# Minibinder design against a DUF222 protein from Georgenia ruanii

A valine on an exposed strand marked this site on the DUF222 domain-containing protein of Georgenia ruanii, offering backbone for strand pairing and a nonpolar side chain for packing. Acidic helices lay nearby. All structures and binding outcomes described here were computed predictions, not measurements.

Target sequence: MESAATQPATPSEELVTADPPADEPIDDAAICTAYGDVLTILENADLGLDDGRMAEQEHEGWYQLATRVLDRLPSSGGGAVRDAIADLQDVAPAIPSGAGEDPAGVRSTEWYAAEEVLGAACDDLGVPLAINVFTGG

Starting minibinder, 71 residues: SRRHYPTLDRILARSQRYAVVARLEDGEIVQILQLFRTLEAAARRVRILRRRGLNAELAVREGGRFYSYEV

Predicted complex (target, then binder):
Amino acid sequence: MESAATQPATPSEELVTADPPADEPIDDAAICTAYGDVLTILENADLGLDDGRMAEQEHEGWYQLATRVLDRLPSSGGGAVRDAIADLQDVAPAIPSGAGEDPAGVRSTEWYAAEEVLGAACDDLGVPLAINVFTGG
Amino acid sequence: SRRHYPTLDRILARSQRYAVVARLEDGEIVQILQLFRTLEAAARRVRILRRRGLNAELAVREGGRFYSYEV
């Protein structure tokens, strides 16, 4: 008799065999979101220092981390978002962990000028820069 | 009439003049959630949060202080 009760396999391995290429760049919208995290680090560090919840050495450490996070963002390939990230990276080069260097470019005049360009580009993409604040009222 | 949000006066970000806040239990307590560069972005976020059931409000920095803005 029939033992053909084999369900049709869904052809169902839906081609998950194709991993994304390892070198595929993240898109500009993702860059805008990630830069929001850089801003979030800076703002929460500033609030903590102003509120007396951290010392200046700790505050500087958060600023240095922000330069390293910024350094990881894609900045080549052209376009307004990537060009502005490159400008920010030039203004505030990454400070390696333990280097003890002053994050002097962060929140400088040049930083704010590049951030304004980035902000406008991210607005145009519909992914506006957002700062998340963890200090409640 | 506009409400002043004293808790927000310590925000140091220069480019983000618009704050999205949540009012807890209709009191004076305000929780800061996000900051944005533009009124449009902040207003959109307030509307999204209200649809999710939060008592979200918009505040605008003027003269070093944050005041409520109707959305």

Initially, L33 and L35 in the binder's second strand made backbone hydrogen bonds with target V133 and I131. The binder's first helix lay against target E43, D46 and L47, and its R37 formed salt bridges with target E116 and D123.

## The first helix and the interface loops

Round 1 made T7->R + L12->F in the first helix, and predicted affinity rose sharply. F12 kept the leucine's backbone hydrogen bond to target E43 and its contact with D46, while also reaching L47 and D50. T7 had rested against target G137, whereas R7 only grazed G136. The broader aromatic surface offered a plausible explanation, although neither mutation was tested alone. This variant became the working design.

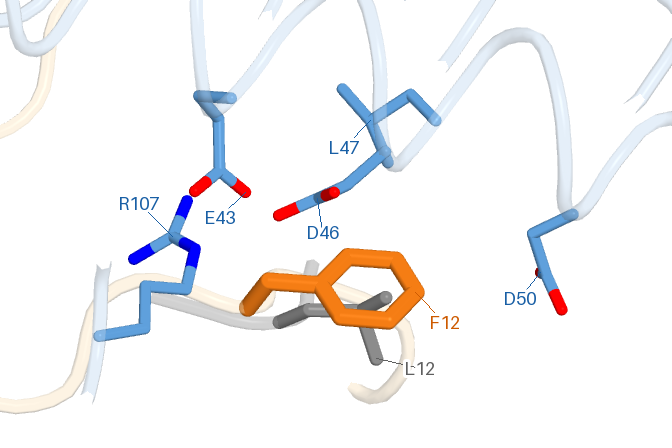
L12->F is shown with the old side chain gray, the new one orange and target residues, including E43, L47 and D50, blue. In every panel, a dashed line is a polar contact in that particular model; the text goes by what most predictions agree on, which may be fewer bonds.

With Q16->K in round 2, the binder scored far below the working design. This loop residue stayed against target I131 and gained a salt bridge to E115. Those seemingly favorable contacts did not explain the decline, and the variant was dropped.

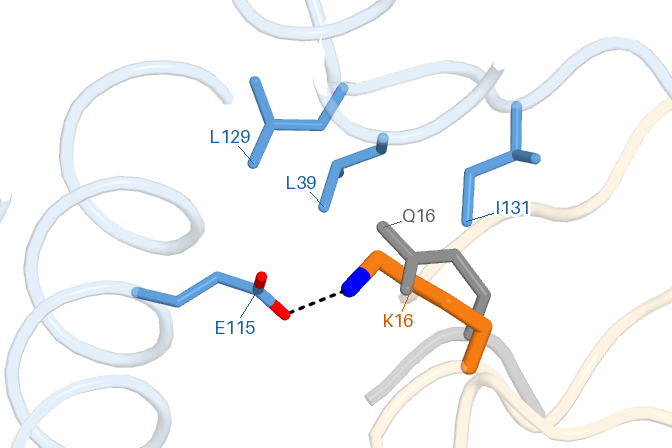
Q16->K is shown with target L39, E115, L129 and I131.

Round 3 combined the loop mutations Q16->K + Y18->K + I32->P, and the modelled interface improved. Binder position 16 moved from target I131 to Y112, position 18 still had no lasting contact, and P32 touched target V133 and G136 as isoleucine had. The pose shifted: binder F12 reached V133 but lost its hydrogen bond to E43, and binder R10 lost its salt bridges. Proline may have stiffened the approach to the pairing strand, but its contribution was not isolated. All three mutations were carried forward.

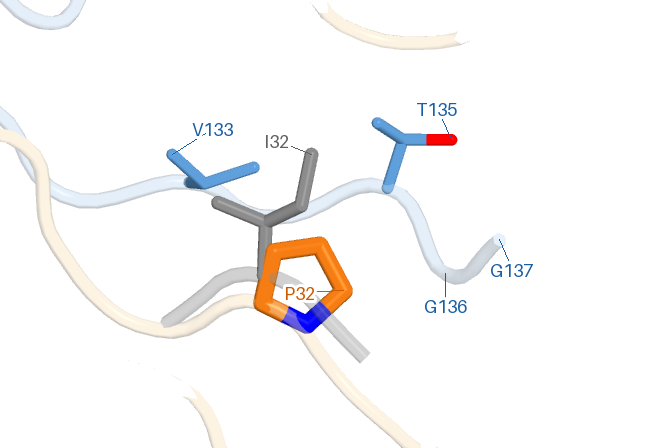
I32->P is shown beside target V133, T135, G136 and G137.

## The pairing strand

Round 4, L33->E + L35->N, was predicted to diminish binding greatly. Both leucines had paired with the target strand, and L35 had also nestled against target E43, I131 and V133. The variant could not be placed reliably, so its contacts were unknown. Polar side chains probably suited this nonpolar patch poorly. The leucines stayed.

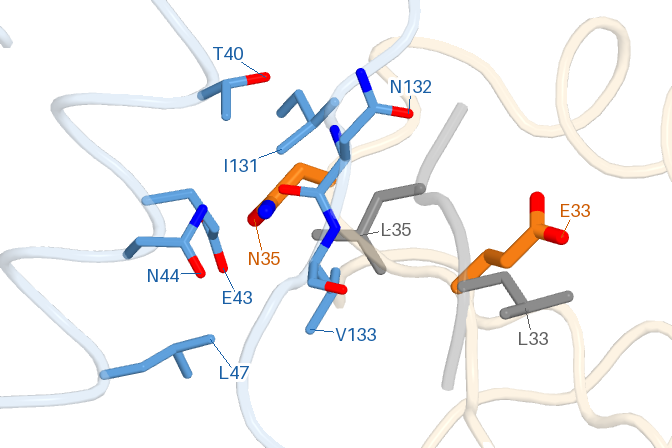
L33->E + L35->N is overlaid on the earlier pose, near target E43, I131 and V133.

After F12->L + L33->I in round 5, predicted affinity fell steeply. Binder F12 had covered target L47 and V133, while L12 made no consistent contact and neighboring I11 met those residues instead. I33 preserved the backbone bond to V133. Losing the ring or adding a branch near the strand's backbone could each have been costly, and neither mutation was kept.

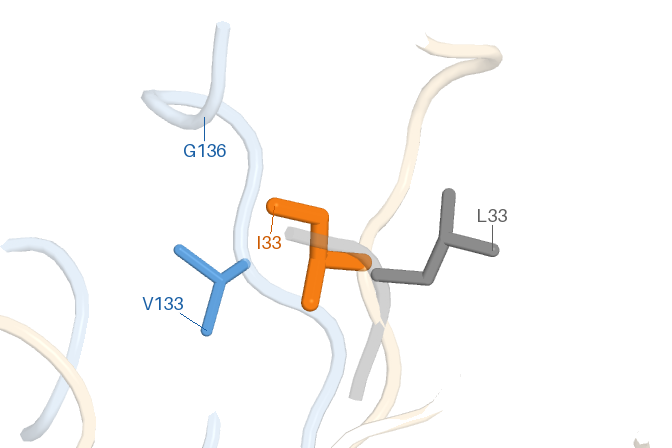
L33->I is shown with target V133 and G136.

Round 6 tested L35->E alone, giving what was expected to be a much weaker binder. Glutamate retained the backbone bond and packing with target I131, but lost V133 and brought a negative charge close to target E43. Repulsion and reduced nonpolar contact were the likely causes, suggesting that backbone pairing could not make up for an unsuitable side chain. L35 remained.

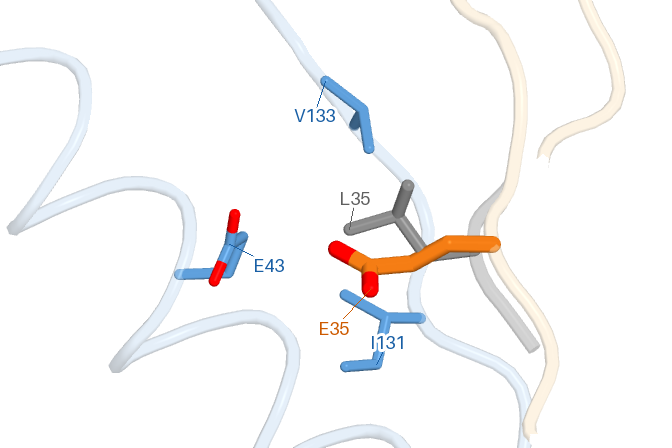
L35->E is shown among target E43, I131 and V133.

## The strand and its flanking loops

In round 7, Q31->F was predicted to boost binding. The glutamine in this binder loop had made no stable contact, whereas phenylalanine lay against target V133, F134 and T135, probably extending the nonpolar interface. Elsewhere, binder R14 gained a salt bridge to D51 and a hydrogen bond to the D50 backbone, and binder R37 bonded to the G119 backbone. F31 joined the working design.

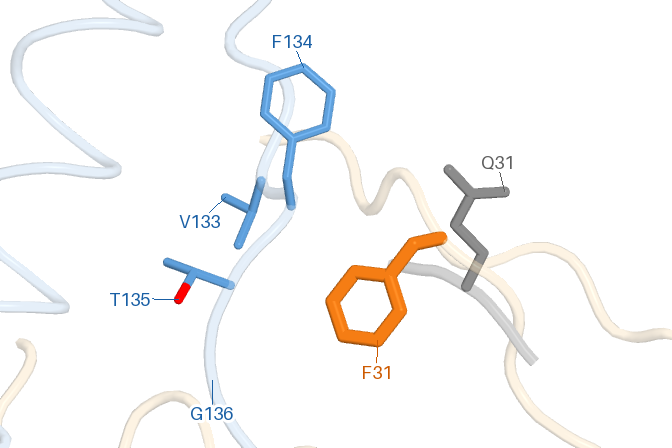
Q31->F is shown with target V133, F134 and T135, the old binder overlaid on the new pose.

The round 8 variant, L33->I + R37->N, scored below the working design and was set aside. I33 lost the leucine's packing on target V133, and its backbone bond moved to I131. N37 replaced the salt bridges to target E116 and D123 with a hydrogen bond to the E116 backbone. A short, neutral side chain seemed a poorer match for that acidic helix, though the altered strand could also have contributed.

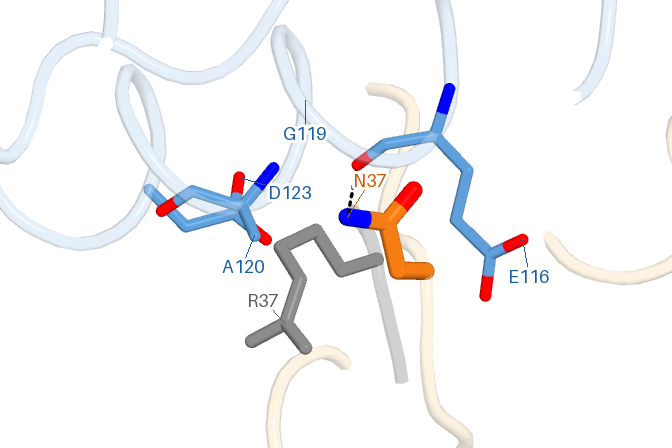
R37->N is shown with target E116, G119 and D123, the old binder overlaid on the new pose.

Round 9 introduced R17->N + L35->I, and the modelled interface deteriorated markedly. Binder loop position 17 traded its salt bridge with target E43 for a hydrogen bond. I35 kept the leucine's partners, while binder F31 lost F134 and binder R14 rearranged its polar contacts. Isoleucine's different shape may have fitted less well despite touching the same residues, but the two effects were not separated. Both mutations were discarded.

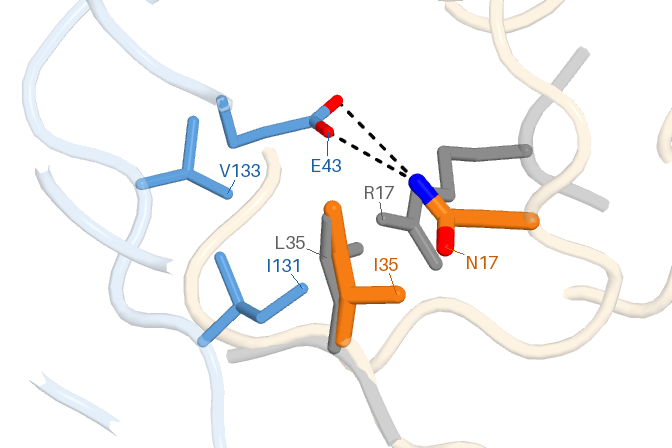
R17->N + L35->I is shown with target E43, I131 and V133.

R17->S, in round 10, left predicted affinity about the same. Serine only brushed target E43, so the arginine's salt bridge appeared dispensable. So did the bridge from binder R14 to target D51, which also disappeared. The working design was unchanged.

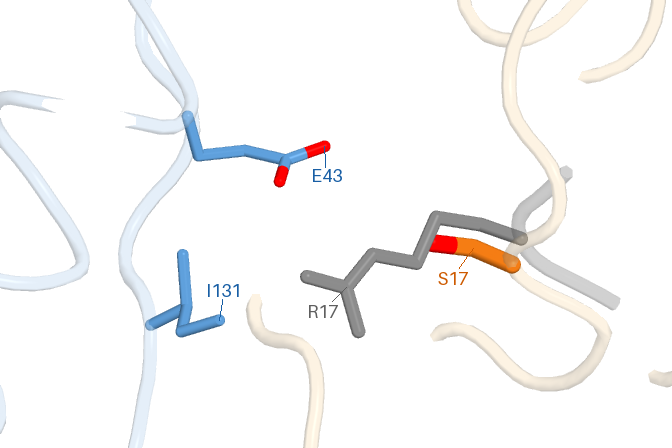
R17->S is shown near target E43 and I131.

Round 11 shortened a strand side chain with Q34->N, and predicted affinity fell. Glutamine had hydrogen-bonded to target N132; asparagine bonded to the I131 backbone instead, and binder P32 also lost touch with N132. The extra reach of glutamine apparently mattered, and Q34 was retained.

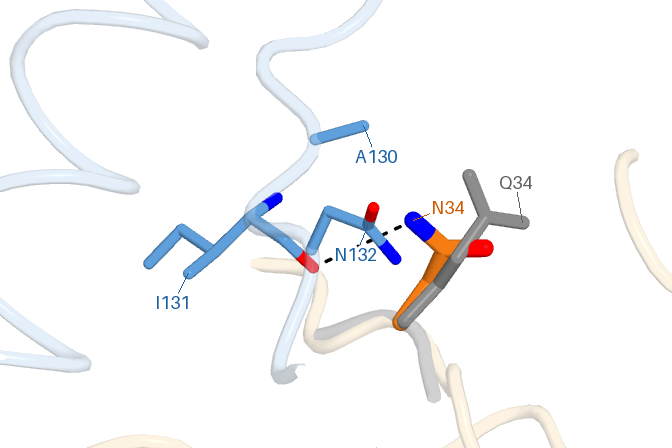
Q34->N is shown beside target A130, I131 and N132.

In round 12, R17->H scored about level with the working design and was not adopted. Histidine leaned against target E43 and hydrogen-bonded to it in place of the salt bridge. Tolerance of both serine and histidine here cast suspicion on L35->I in round 9, without proving it responsible.

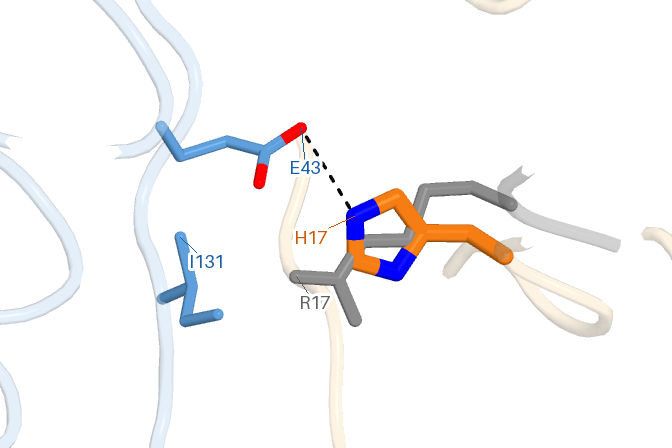
R17->H is shown near target E43 and I131.

## The rim of the interface

Round 13 brought together I11->L + F36->H + A41->I, which was predicted to diminish binding severely. In a shifted pose, the binder's helix residue 11 moved from target G136 and G137 to L47. Binder F36 had spanned target P128, L129 and A130, but the smaller, more polar histidine touched only A130. Position 41, in the binder's second helix, stayed on P128. Reduced loop coverage or crowding by isoleucine might have contributed, and none of the mutations was kept.

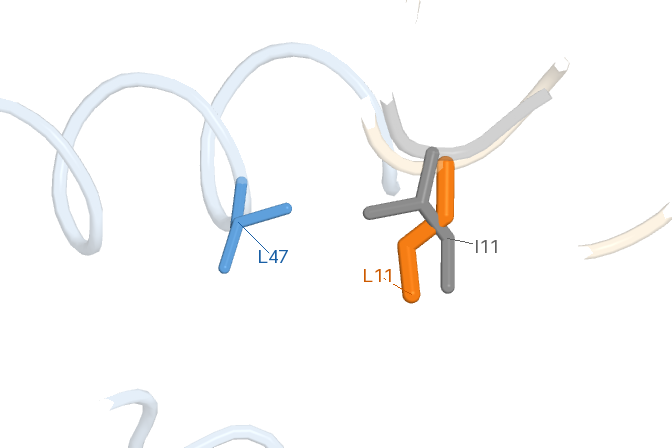
I11->L is shown with target L47, the old binder overlaid on the new pose.

With P32->H in round 14, the design was expected to be a far weaker binder. Proline had sat against target N132 and F134, whereas histidine merely skimmed that stretch, and binder F31 lost F134. This fitted the idea that proline held the loop in a shape suited to packing. P32 stayed.

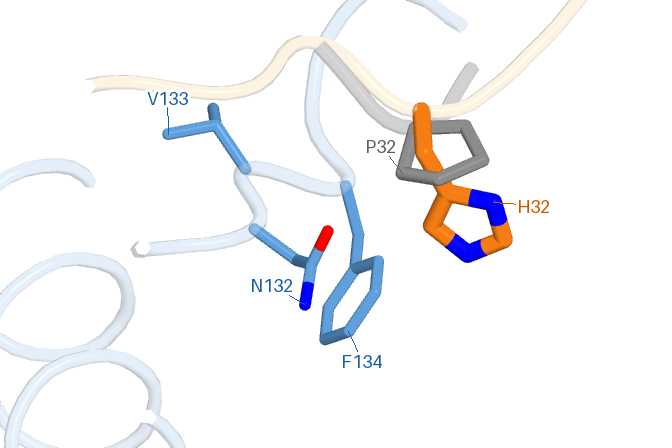
P32->H is shown beside target N132, V133 and F134.

Round 15, I29->G, scored far below the working design and was dropped. Neither residue at this binder loop position made sustained target contact, yet binder F31 lost F134 and binder R14 lost its bonds to D50 and D51. The effect was presumably indirect, with glycine loosening the loop or removing internal support.

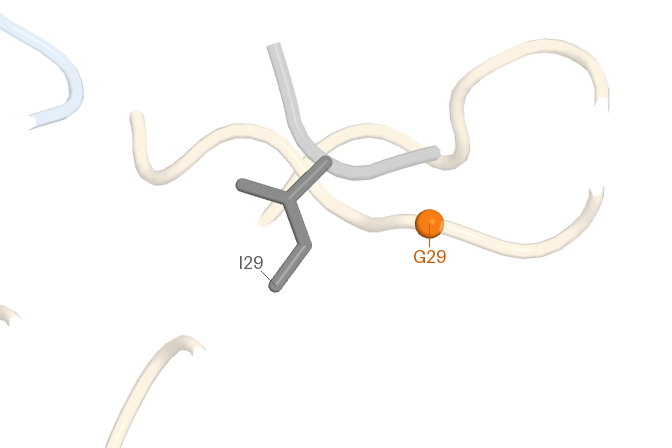
I29->G is shown with the old binder overlaid on the new pose and no target residue close enough to draw.

Round 16 reversed a charge with R37->E, and the modelled interface deteriorated. Arginine had bridged target E116 and D123 and bonded to the G119 backbone, while glutamate found no steady partner. The acidic helix likely repelled it, and R37 was retained.

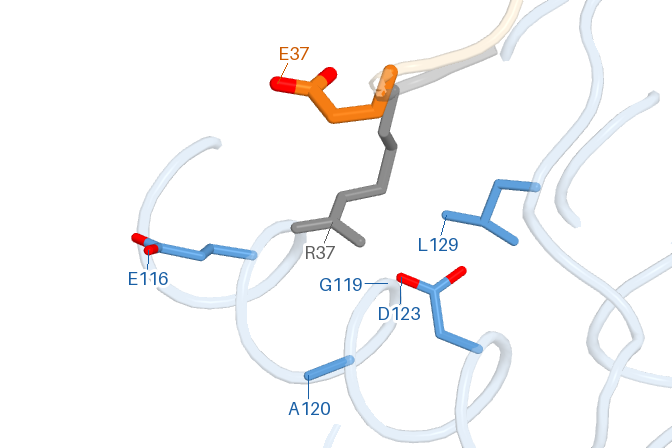
R37->E is shown with target E116, G119, A120 and D123.

## The whole interface

The best design came from round 7 and carried T7->R + L12->F + Q16->K + Y18->K + Q31->F + I32->P. Its interface was modelled with confidence, and it was expected to be a much stronger binder than the starting design.

Final sequence: SRRHYPRLDRIFARSKRKAVVARLEDGEIVFPLQLFRTLEAAARRVRILRRRGLNAELAVREGGRFYSYEV

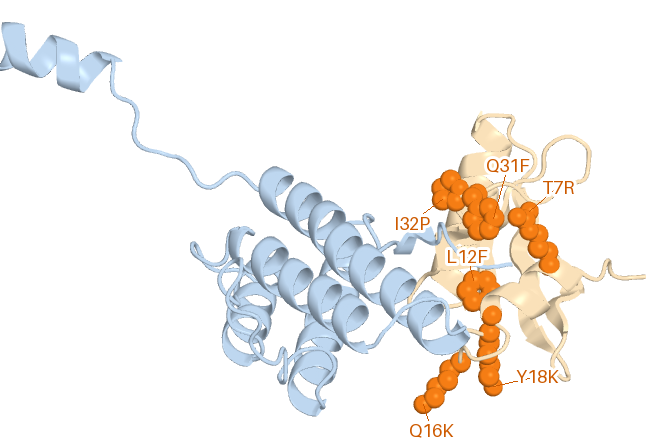
The final complex is shown with the target pale blue, the binder pale orange and side chains that differ from the start as orange spheres.

The predictions favored a binder strand paired with target I131 through V133, with leucines at binder positions 33 and 35 and a glutamine at 34 long enough to reach target N132. Around that strand, they favored an aromatic F31, a rigid P32 and a positive R37 facing target E116 and D123. Binder F12 and F36 supplied further aromatic packing, although their support came only from combined mutations. Binder position 17 tolerated serine or histidine.

The changes to avoid, by these predictions, were negative charge at binder positions 35 and 37, polar replacement of the strand leucines, a shorter side chain at 34, and a more flexible loop at 29 or 32, even where the residue itself did not touch the target.